Mutations of a nanobody modelled against a TIGR03792 family protein

The starting design was a 123-residue nanobody (VHH), modelled lying across two alanine-rich helical segments of a TIGR03792 family protein from Rhodobacterales. The target sequence may represent a single domain. All structures and outcomes described here were model predictions, and none was tested experimentally.

Target: MVIEHLTVRVPLSLQAAYLANDAAIWTATLAAQPGFISKETWRDAATPEMLHLIIRWASRDQWKAVPRATLEATESAFAAALGQSIPIQSCTDLDVLTPVA

Starting nanobody: QVQLVETGGGLVQAGGSLRLSCVASGGTDSILDIGWFRQAPGKERDFVAGILLIVGKTYYQDSVKGRFTISRDNAKNTVYLQMNSLKPEDTAVYYCKAVGPDDDDPDETEDVWGRGTLVTVSS

Structure prediction before any mutation:
Amino acid sequence: MVIEHLTVRVPLSLQAAYLANDAAIWTATLAAQPGFISKETWRDAATPEMLHLIIRWASRDQWKAVPRATLEATESAFAAALGQSIPIQSCTDLDVLTPVA
Amino acid sequence: QVQLVETGGGLVQAGGSLRLSCVASGGTDSILDIGWFRQAPGKERDFVAGILLIVGKTYYQDSVKGRFTISRDNAKNTVYLQMNSLKPEDTAVYYCKAVGPDDDDPDETEDVWGRGTLVTVSS
Repeated sequence: MVIEHLTVRVPLSLQAAYLANDAAIWTATLAAQPGFISKETWRDAATPEMLHLIIRWASRDQWKAVPRATLEATESAFAAALGQSIPIQSCTDLDVLTPVA
Repeated sequence: QVQLVETGGGLVQAGGSLRLSCVASGGTDSILDIGWFRQAPGKERDFVAGILLIVGKTYYQDSVKGRFTISRDNAKNTVYLQMNSLKPEDTAVYYCKAVGPDDDDPDETEDVWGRGTLVTVSS
């Protein structure tokens, strides 16, 4: 299991619209892809305009197999619905470690 | 090749309604997103409404929410825009757009546009 960790900066006044469109468009699209497990959104306590998107995939191969045309069409729809583009500030690729029993 | 033809434009009084149709033909099975844009004289094309076909999700510009409804008839390869409570500021040429994989590079997307249909809303 792997984590796709994204950060974005979203003004507080836009966050409600961002979260609603993100759920309806991005999360819905990713949930239809093989290997998607879950997505959570965390607000950074020190920097409330910073959102952390935590996406769990069953494998890195399945995450990286999402078609690029699908990602581009989804982002285009999301930006149109939101009325602007919000760039991703960082993407971190993480392995989930299991404690040895 | 995907081709799009819009119909249903015309002259209508403020408060009236129109339904636009966009008939898609050609390689329509590959379309990922389809929707409507509009262009008023001297302005850029603005988004109106769309359907992300990947998940069947409709989405709208804020100014048309509650007044416009986008829908699809899969059997006819047709997308509709039902426009209610029309205002003079809705006057524009309305364009249908389809987004799909590029024929030459399927990892890229390609936009296909219709020729447009004029909607005029009089006061």

Residues are numbered sequentially along each chain, not by an antibody scheme. In CDR2, Leu52 rested on target Thr74, Ile54 on Thr70, Val55 on Ala28 and Lys57 on Ala24, while Tyr59 spanned target Ile25, Ala77 and Ala81. Leu32 of CDR1 covered target Ala69 and Ala73, and framework Phe47 met target Ala80. In CDR3, Asp107 lay against target Arg68, Glu108 sat near the like-charged target Glu72, and Thr109 touched target Ala69 and hydrogen-bonded to Glu72.

Each step mutated the template, meaning the best design up to that point, and was compared with it. All mutations were in the nanobody.

Step 1. V55I/D102P changed Val55, which touched target Ala28, and CDR3 Asp102, which had no stable contact. The variant outperformed the starting design in silico and became the template. Ile55 reached target Thr29 as well as Ala28, and Leu52 gained target Ala73 and Ala77. The Lys57–Ala24 and Tyr59–Ile25 contacts receded, as did the close approach of Glu108 to target Glu72. Pro102 stayed off the target. Fuller packing, less charge repulsion or a stiffer CDR3 could each have contributed.

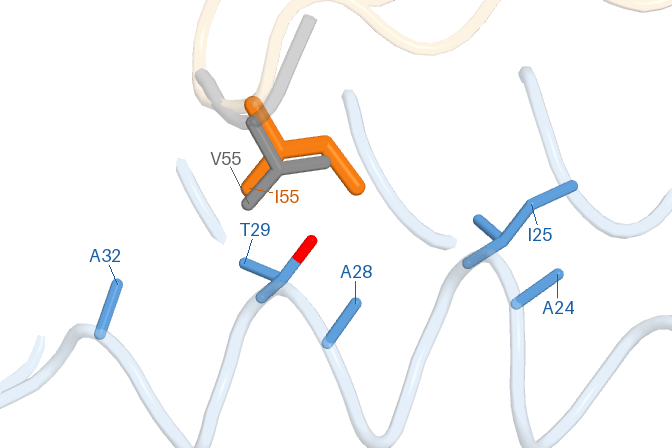
V55I near target Ala28 and Thr29, with the old side chain gray, the new one orange and target residues blue. The close-ups each come from a single predicted structure, whose polar contacts are dashed; only those that persist from model to model count as bonds in the text.

Step 2. D33R/D107N replaced two aspartates at the edge of the interface: Asp33 grazed target Ala77, and Asp107 now only brushed target Arg68. Computed binding went down sharply, and no reliable complex was predicted. Arginine may have been too long for position 33, and Asn107 gave up a possible attraction to Arg68.

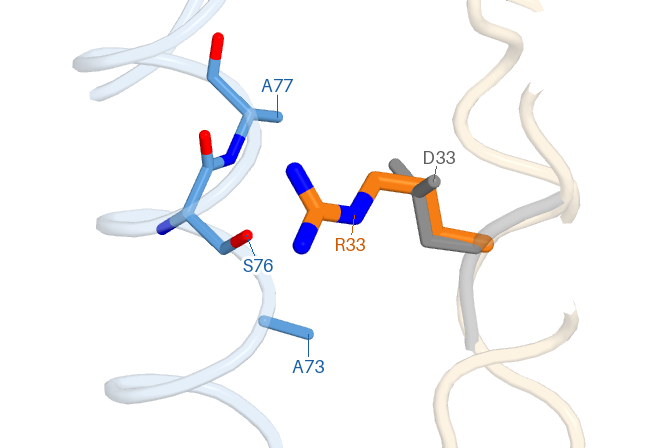
D33R, overlaid on the template's pose, with target Ala73, Ser76 and Ala77.

Step 3. L52I/T109F altered Leu52, which covered target Ala73, Thr74 and Ala77, and Thr109, which touched target Ala69 and hydrogen-bonded to Glu72. The variant was far inferior by the score and could not be placed with confidence. Isoleucine branches closer to the backbone than leucine and may have fitted the helix differently, while phenylalanine added bulk and lacked the threonine hydroxyl.

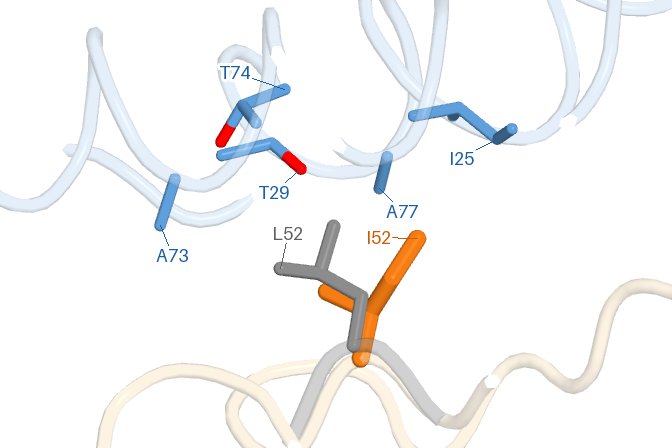
L52I on the template's pose, beside target Ala73, Thr74 and Ala77.

Step 4. D33S/I55F shortened Asp33, at the margin of target Ala77, and put a ring in place of Ile55, which lay on target Ala28 and Thr29. By the model, this variant was much less likely to bind, and its position was uncertain. The ring may have been too large for this patch, although the loss of Asp33 could also have been responsible.

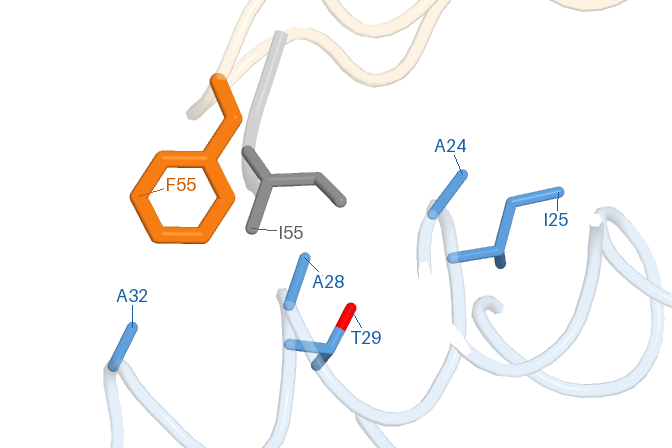
I55F superimposed on the template's pose, near target Ala28 and Thr29.

Step 5. Y59W/D107S exchanged Tyr59, then resting on target Ala77, Ala80 and Ala81, and Asp107, loosely adjacent to target Arg68. The pair was expected to reduce affinity greatly. No dependable binding mode emerged. Tryptophan's larger ring system may have suited the alanine surface less well, and the negative charge near Arg68 was again removed.

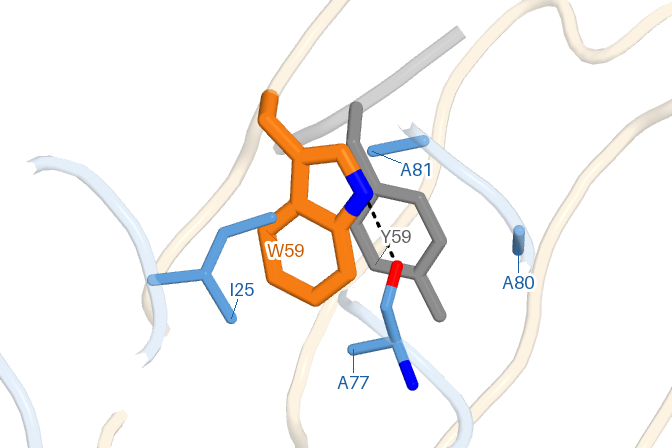
Y59W with target Ile25, Ala77, Ala80 and Ala81.

Step 6. L52Q/I55V placed a polar amide where Leu52 met target Ala73, Thr74 and Ala77, and reverted Ile55, over target Ala28 and Thr29, to valine. The variant underperformed badly in silico, with no trustworthy pose. Because the starting design had docked with Val55, glutamine was the likelier cause: burying an amide is costly without hydrogen-bond partners.

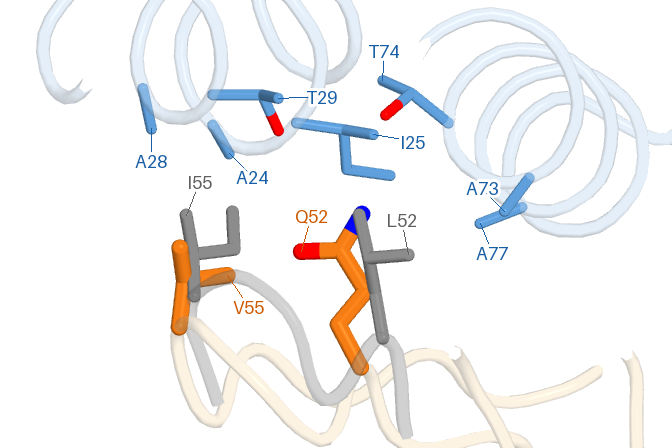
L52Q/I55V laid onto the template's pose, with target Ala28, Thr29, Ala73, Thr74 and Ala77.

Step 7. L52N/P101K changed Leu52, on the same three target residues, and CDR3 Pro101, which leaned on target Ala69. Computed binding fell steeply, and the model did not settle on a complex. Asparagine roughly resembles leucine in outline but is polar, and lysine put a flexible, charged chain at a small nonpolar contact. Either could have disrupted packing.

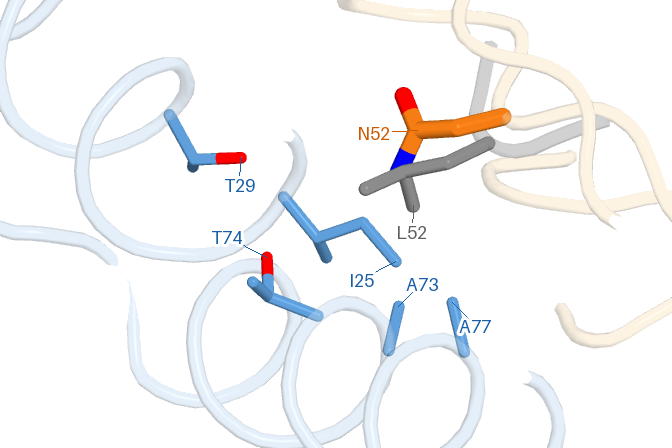
L52N in the template's pose, facing target Ala73, Thr74 and Ala77.

Step 8. Y59D/E108Y removed the Tyr59 ring from target Ala77, Ala80 and Ala81 and introduced a ring at Glu108, which only skimmed target Ala69. By the score, the result was far inferior, and its placement was unreliable. A short carboxylate was probably a poor cover for alanine methyl groups. The effect of Tyr108 could not be separated.

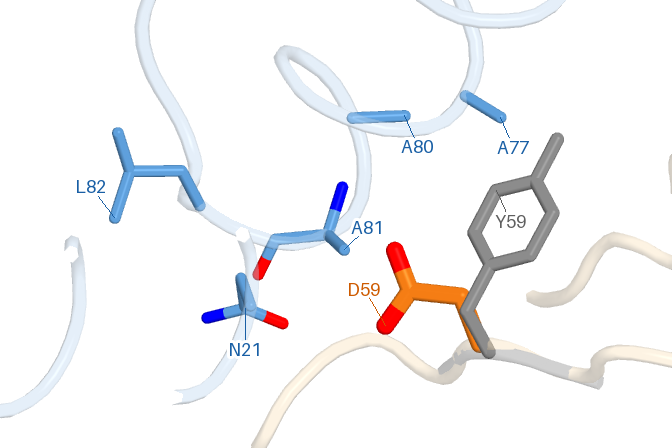
Y59D overlaid on the template's pose, with target Ala77, Ala80 and Ala81.

Step 9. Y59T/D107K shrank Tyr59 over the same three alanines and reversed the charge of Asp107 beside target Arg68. A large reduction in affinity was predicted, with no well-defined interface. Threonine probably could not span the tyrosine's footprint, and Lys107 may have been repelled by the arginine.

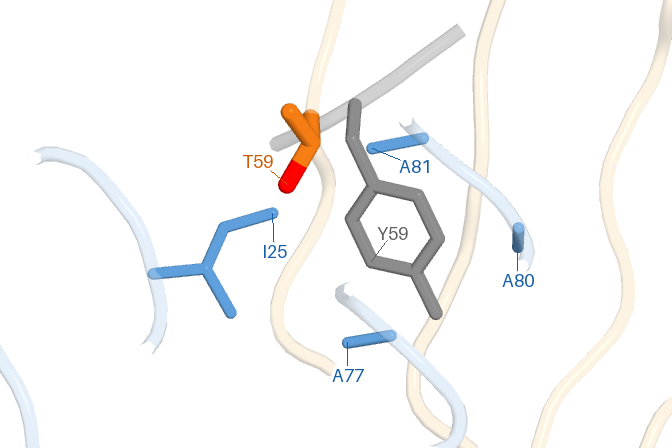
Y59T near target Ile25, Ala77, Ala80 and Ala81.

Step 10. I55V/T109V trimmed Ile55, on target Ala28 and Thr29, and swapped a methyl for the hydroxyl of Thr109, the hydrogen-bond partner of target Glu72. This variant underperformed the template in silico but stayed docked. Val55 kept both contacts, and Val109 still touched target Ala69 and Glu72, but the hydrogen bond was gone. Since valine and threonine have nearly the same shape, that bond was a plausible source of the difference, though the smaller Val55 may have shared the cost.

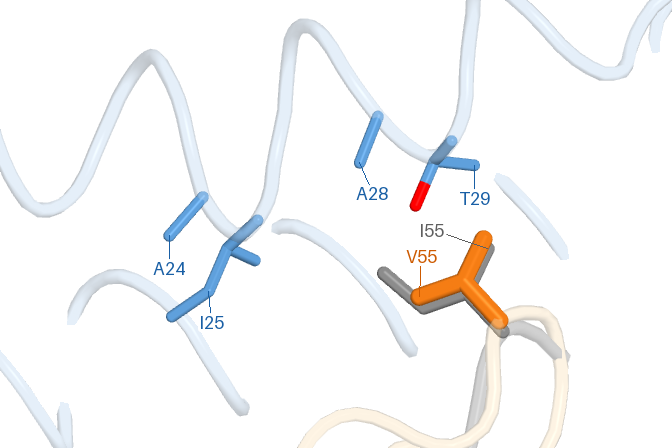
I55V with target Ala24, Ile25, Ala28 and Thr29.

Step 11. Y59H/D107A substituted Tyr59, over target Ala77, Ala80 and Ala81, and Asp107, at the fringe of target Arg68. The model rated the variant much less likely to bind and gave it no firm position. Histidine's smaller, more polar ring may have covered the alanines poorly, and Ala107 offered the arginine no countercharge.

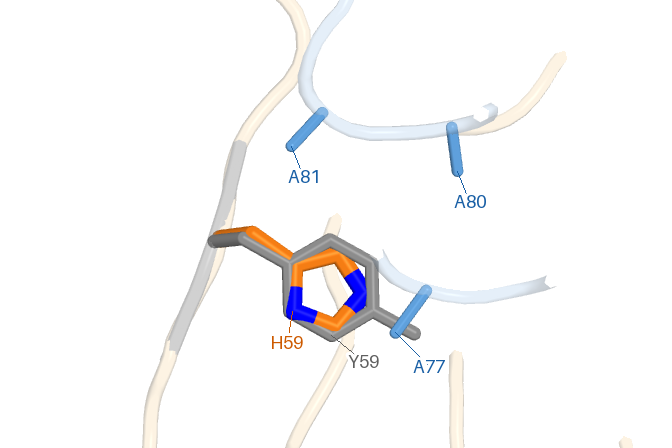
Y59H on the template's pose, beside target Ala77, Ala80 and Ala81.

Step 12. L32A/Y59W shortened Leu32, which bridged target Ala69 and Ala73, and again enlarged Tyr59 over target Ala77, Ala80 and Ala81. Computed binding went down by a wide margin, although a complex was still modelled. Ala32 kept only Ala69, Trp59 missed Ala81, and Leu52 lost Ala77. New contacts of Asp33 with target Ala73 and Lys57 with target Ile25 did not compensate. Thinner hydrophobic packing along the helix was the likely explanation.

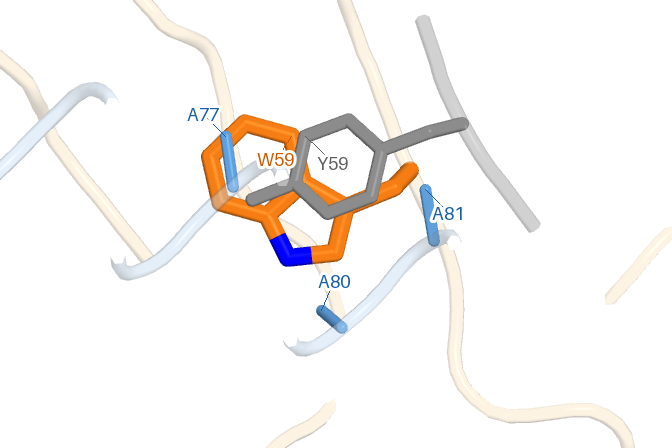
Y59W against target Ala77, Ala80 and Ala81.

Step 13. D33W/I55L enlarged Asp33, in slight contact with target Ala77, and moved the branch point of Ile55, on target Ala28 and Thr29. The variant was greatly inferior by the score and lacked a credible pose. Tryptophan may have crowded the interface, or leucine may have failed to reproduce the fit of isoleucine.

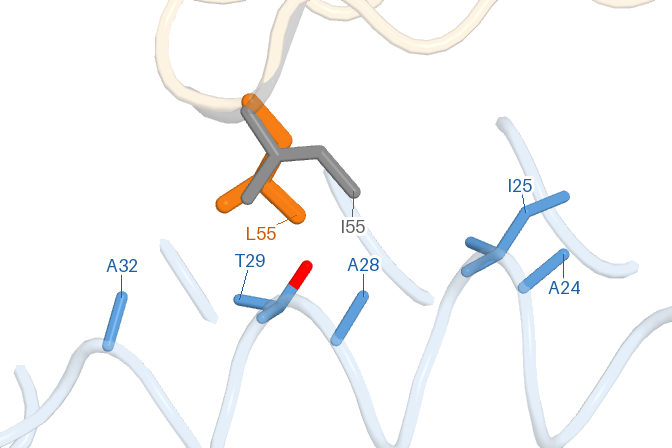
I55L superimposed on the template's pose, near target Ala28 and Thr29.

Step 14. T28V/G56D changed Thr28 in CDR1 and Gly56 in CDR2, neither of which had a persistent target contact. The pair was expected to enhance affinity, and the variant became the template, retaining Ile55 and Pro102. Val28 and Asp56 also stayed off the target, so the contacts did not explain the gain. An effect on loop conformation was possible.

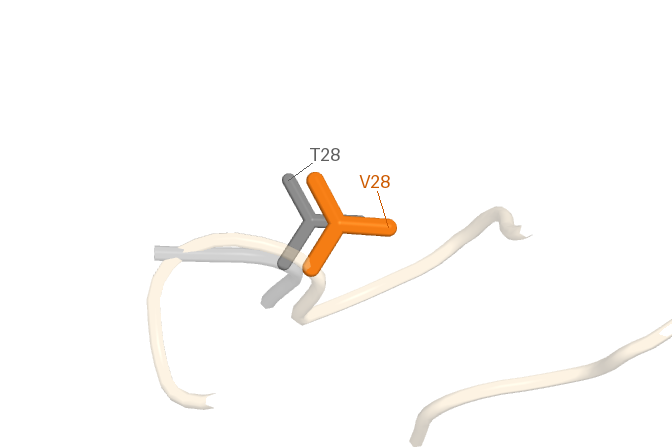
T28V, with no target residue close enough to be drawn.

Step 15. K57T/P106D replaced Lys57, which grazed target Ala24, and CDR3 Pro106, whose backbone hydrogen-bonded to the target backbone at Arg68 and Ala69. Computed binding went down. Thr57 remained marginal, while Asp106 lost the backbone bonding and only brushed Arg68. Pro101 also left target Ala69. The proline ring may have held CDR3 in the shape these contacts required, although the two mutations were not separated.

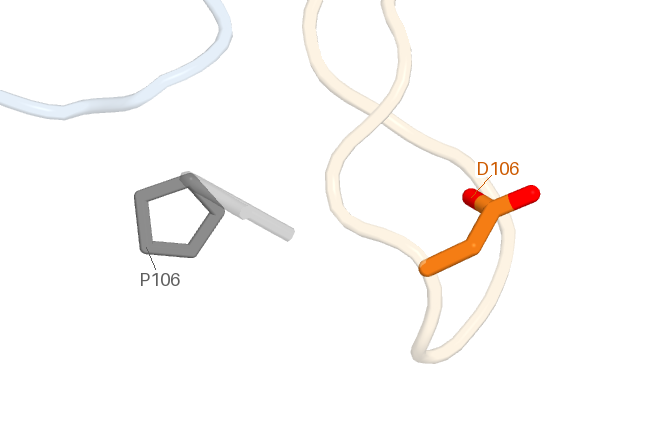
P106D, with the template laid onto the variant's pose and no target residue close enough to be drawn.

Step 16. Y59G/P106H removed the side chain of Tyr59, which in this template touched target Ala77 and Ala81, and replaced Pro106, backbone-bonded to target Arg68 and Ala69. The variant fell far short of the template in silico, and no convincing complex formed. Glycine left nothing to cover the alanines, and histidine probably loosened the loop.

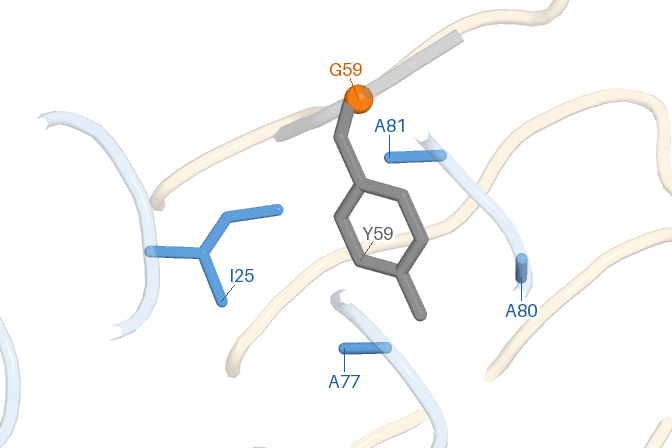
Y59G in the template's pose, with target Ile25, Ala77, Ala80 and Ala81.

Step 17. I55L/T109N changed Ile55, on target Ala28 and Thr29, and Thr109, which touched target Ala69 and hydrogen-bonded to Glu72. By the model, binding became much less likely, and the pose was undetermined. Asparagine can donate a hydrogen bond, but its different reach may have missed Glu72. Leu55 had now appeared in two variants without a reliable pose, consistent with a preference for β-branching there.

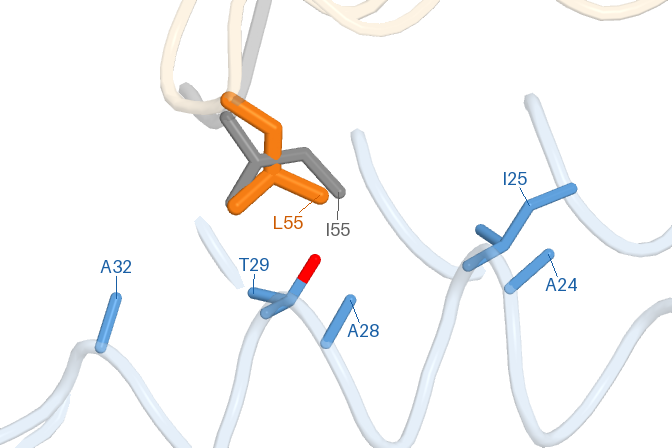
I55L near target Ala24, Ile25, Ala28 and Thr29.

The best design overall came from step 14 and carried T28V/V55I/G56D/D102P. It was far superior to the starting design by the score, and its interface was predicted with confidence.

Final nanobody: QVQLVETGGGLVQAGGSLRLSCVASGGVDSILDIGWFRQAPGKERDFVAGILLIIDKTYYQDSVKGRFTISRDNAKNTVYLQMNSLKPEDTAVYYCKAVGPPDDDPDETEDVWGRGTLVTVSS

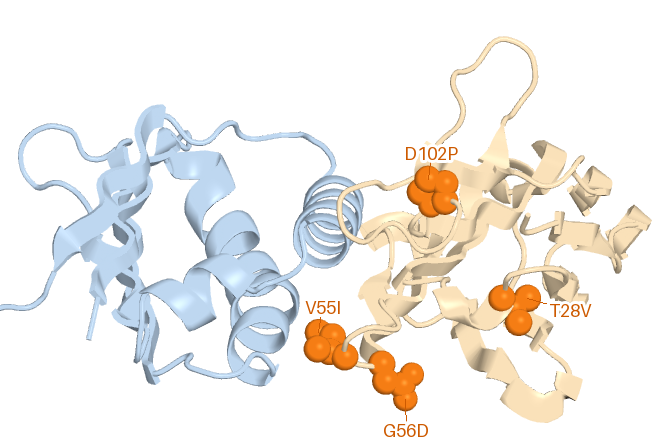
The final complex, with the target pale blue, the nanobody pale orange and the side chains that differ from the start as orange spheres.

The predictions favored close-fitting, mostly hydrophobic coverage of this target's small helical side chains. On the longer segment, the nanobody placed Leu32 on target Ala69 and Ala73, Leu52 on Ala73, Thr74 and Ala77, Ile54 on Thr70, Val99 on Ala73, Pro101 on Ala69, Phe47 on Ala80, and Tyr59 on Ala77 and Ala81. On the other, a β-branched aliphatic residue at position 55, isoleucine in the best design, covered target Ala28 and Thr29. The favored polar anchors were the Thr109 hydrogen bond to target Glu72 and the Pro106 backbone bonding to target Arg68 and Ala69.

Because mutations always came in pairs, these preferences are inferences, and Phe47, Ile54 and Val99 were never varied. The predictions argued against replacing Leu52, even with isoleucine, or Tyr59, even with another aromatic residue. They also disfavored shortening Leu32, placing leucine or phenylalanine at position 55, and giving up Pro101, Pro106 or Thr109. Every variant lacking Asp33 or Asp107 fared much worse despite the slight contacts of those residues, so the predictions tentatively favored keeping both.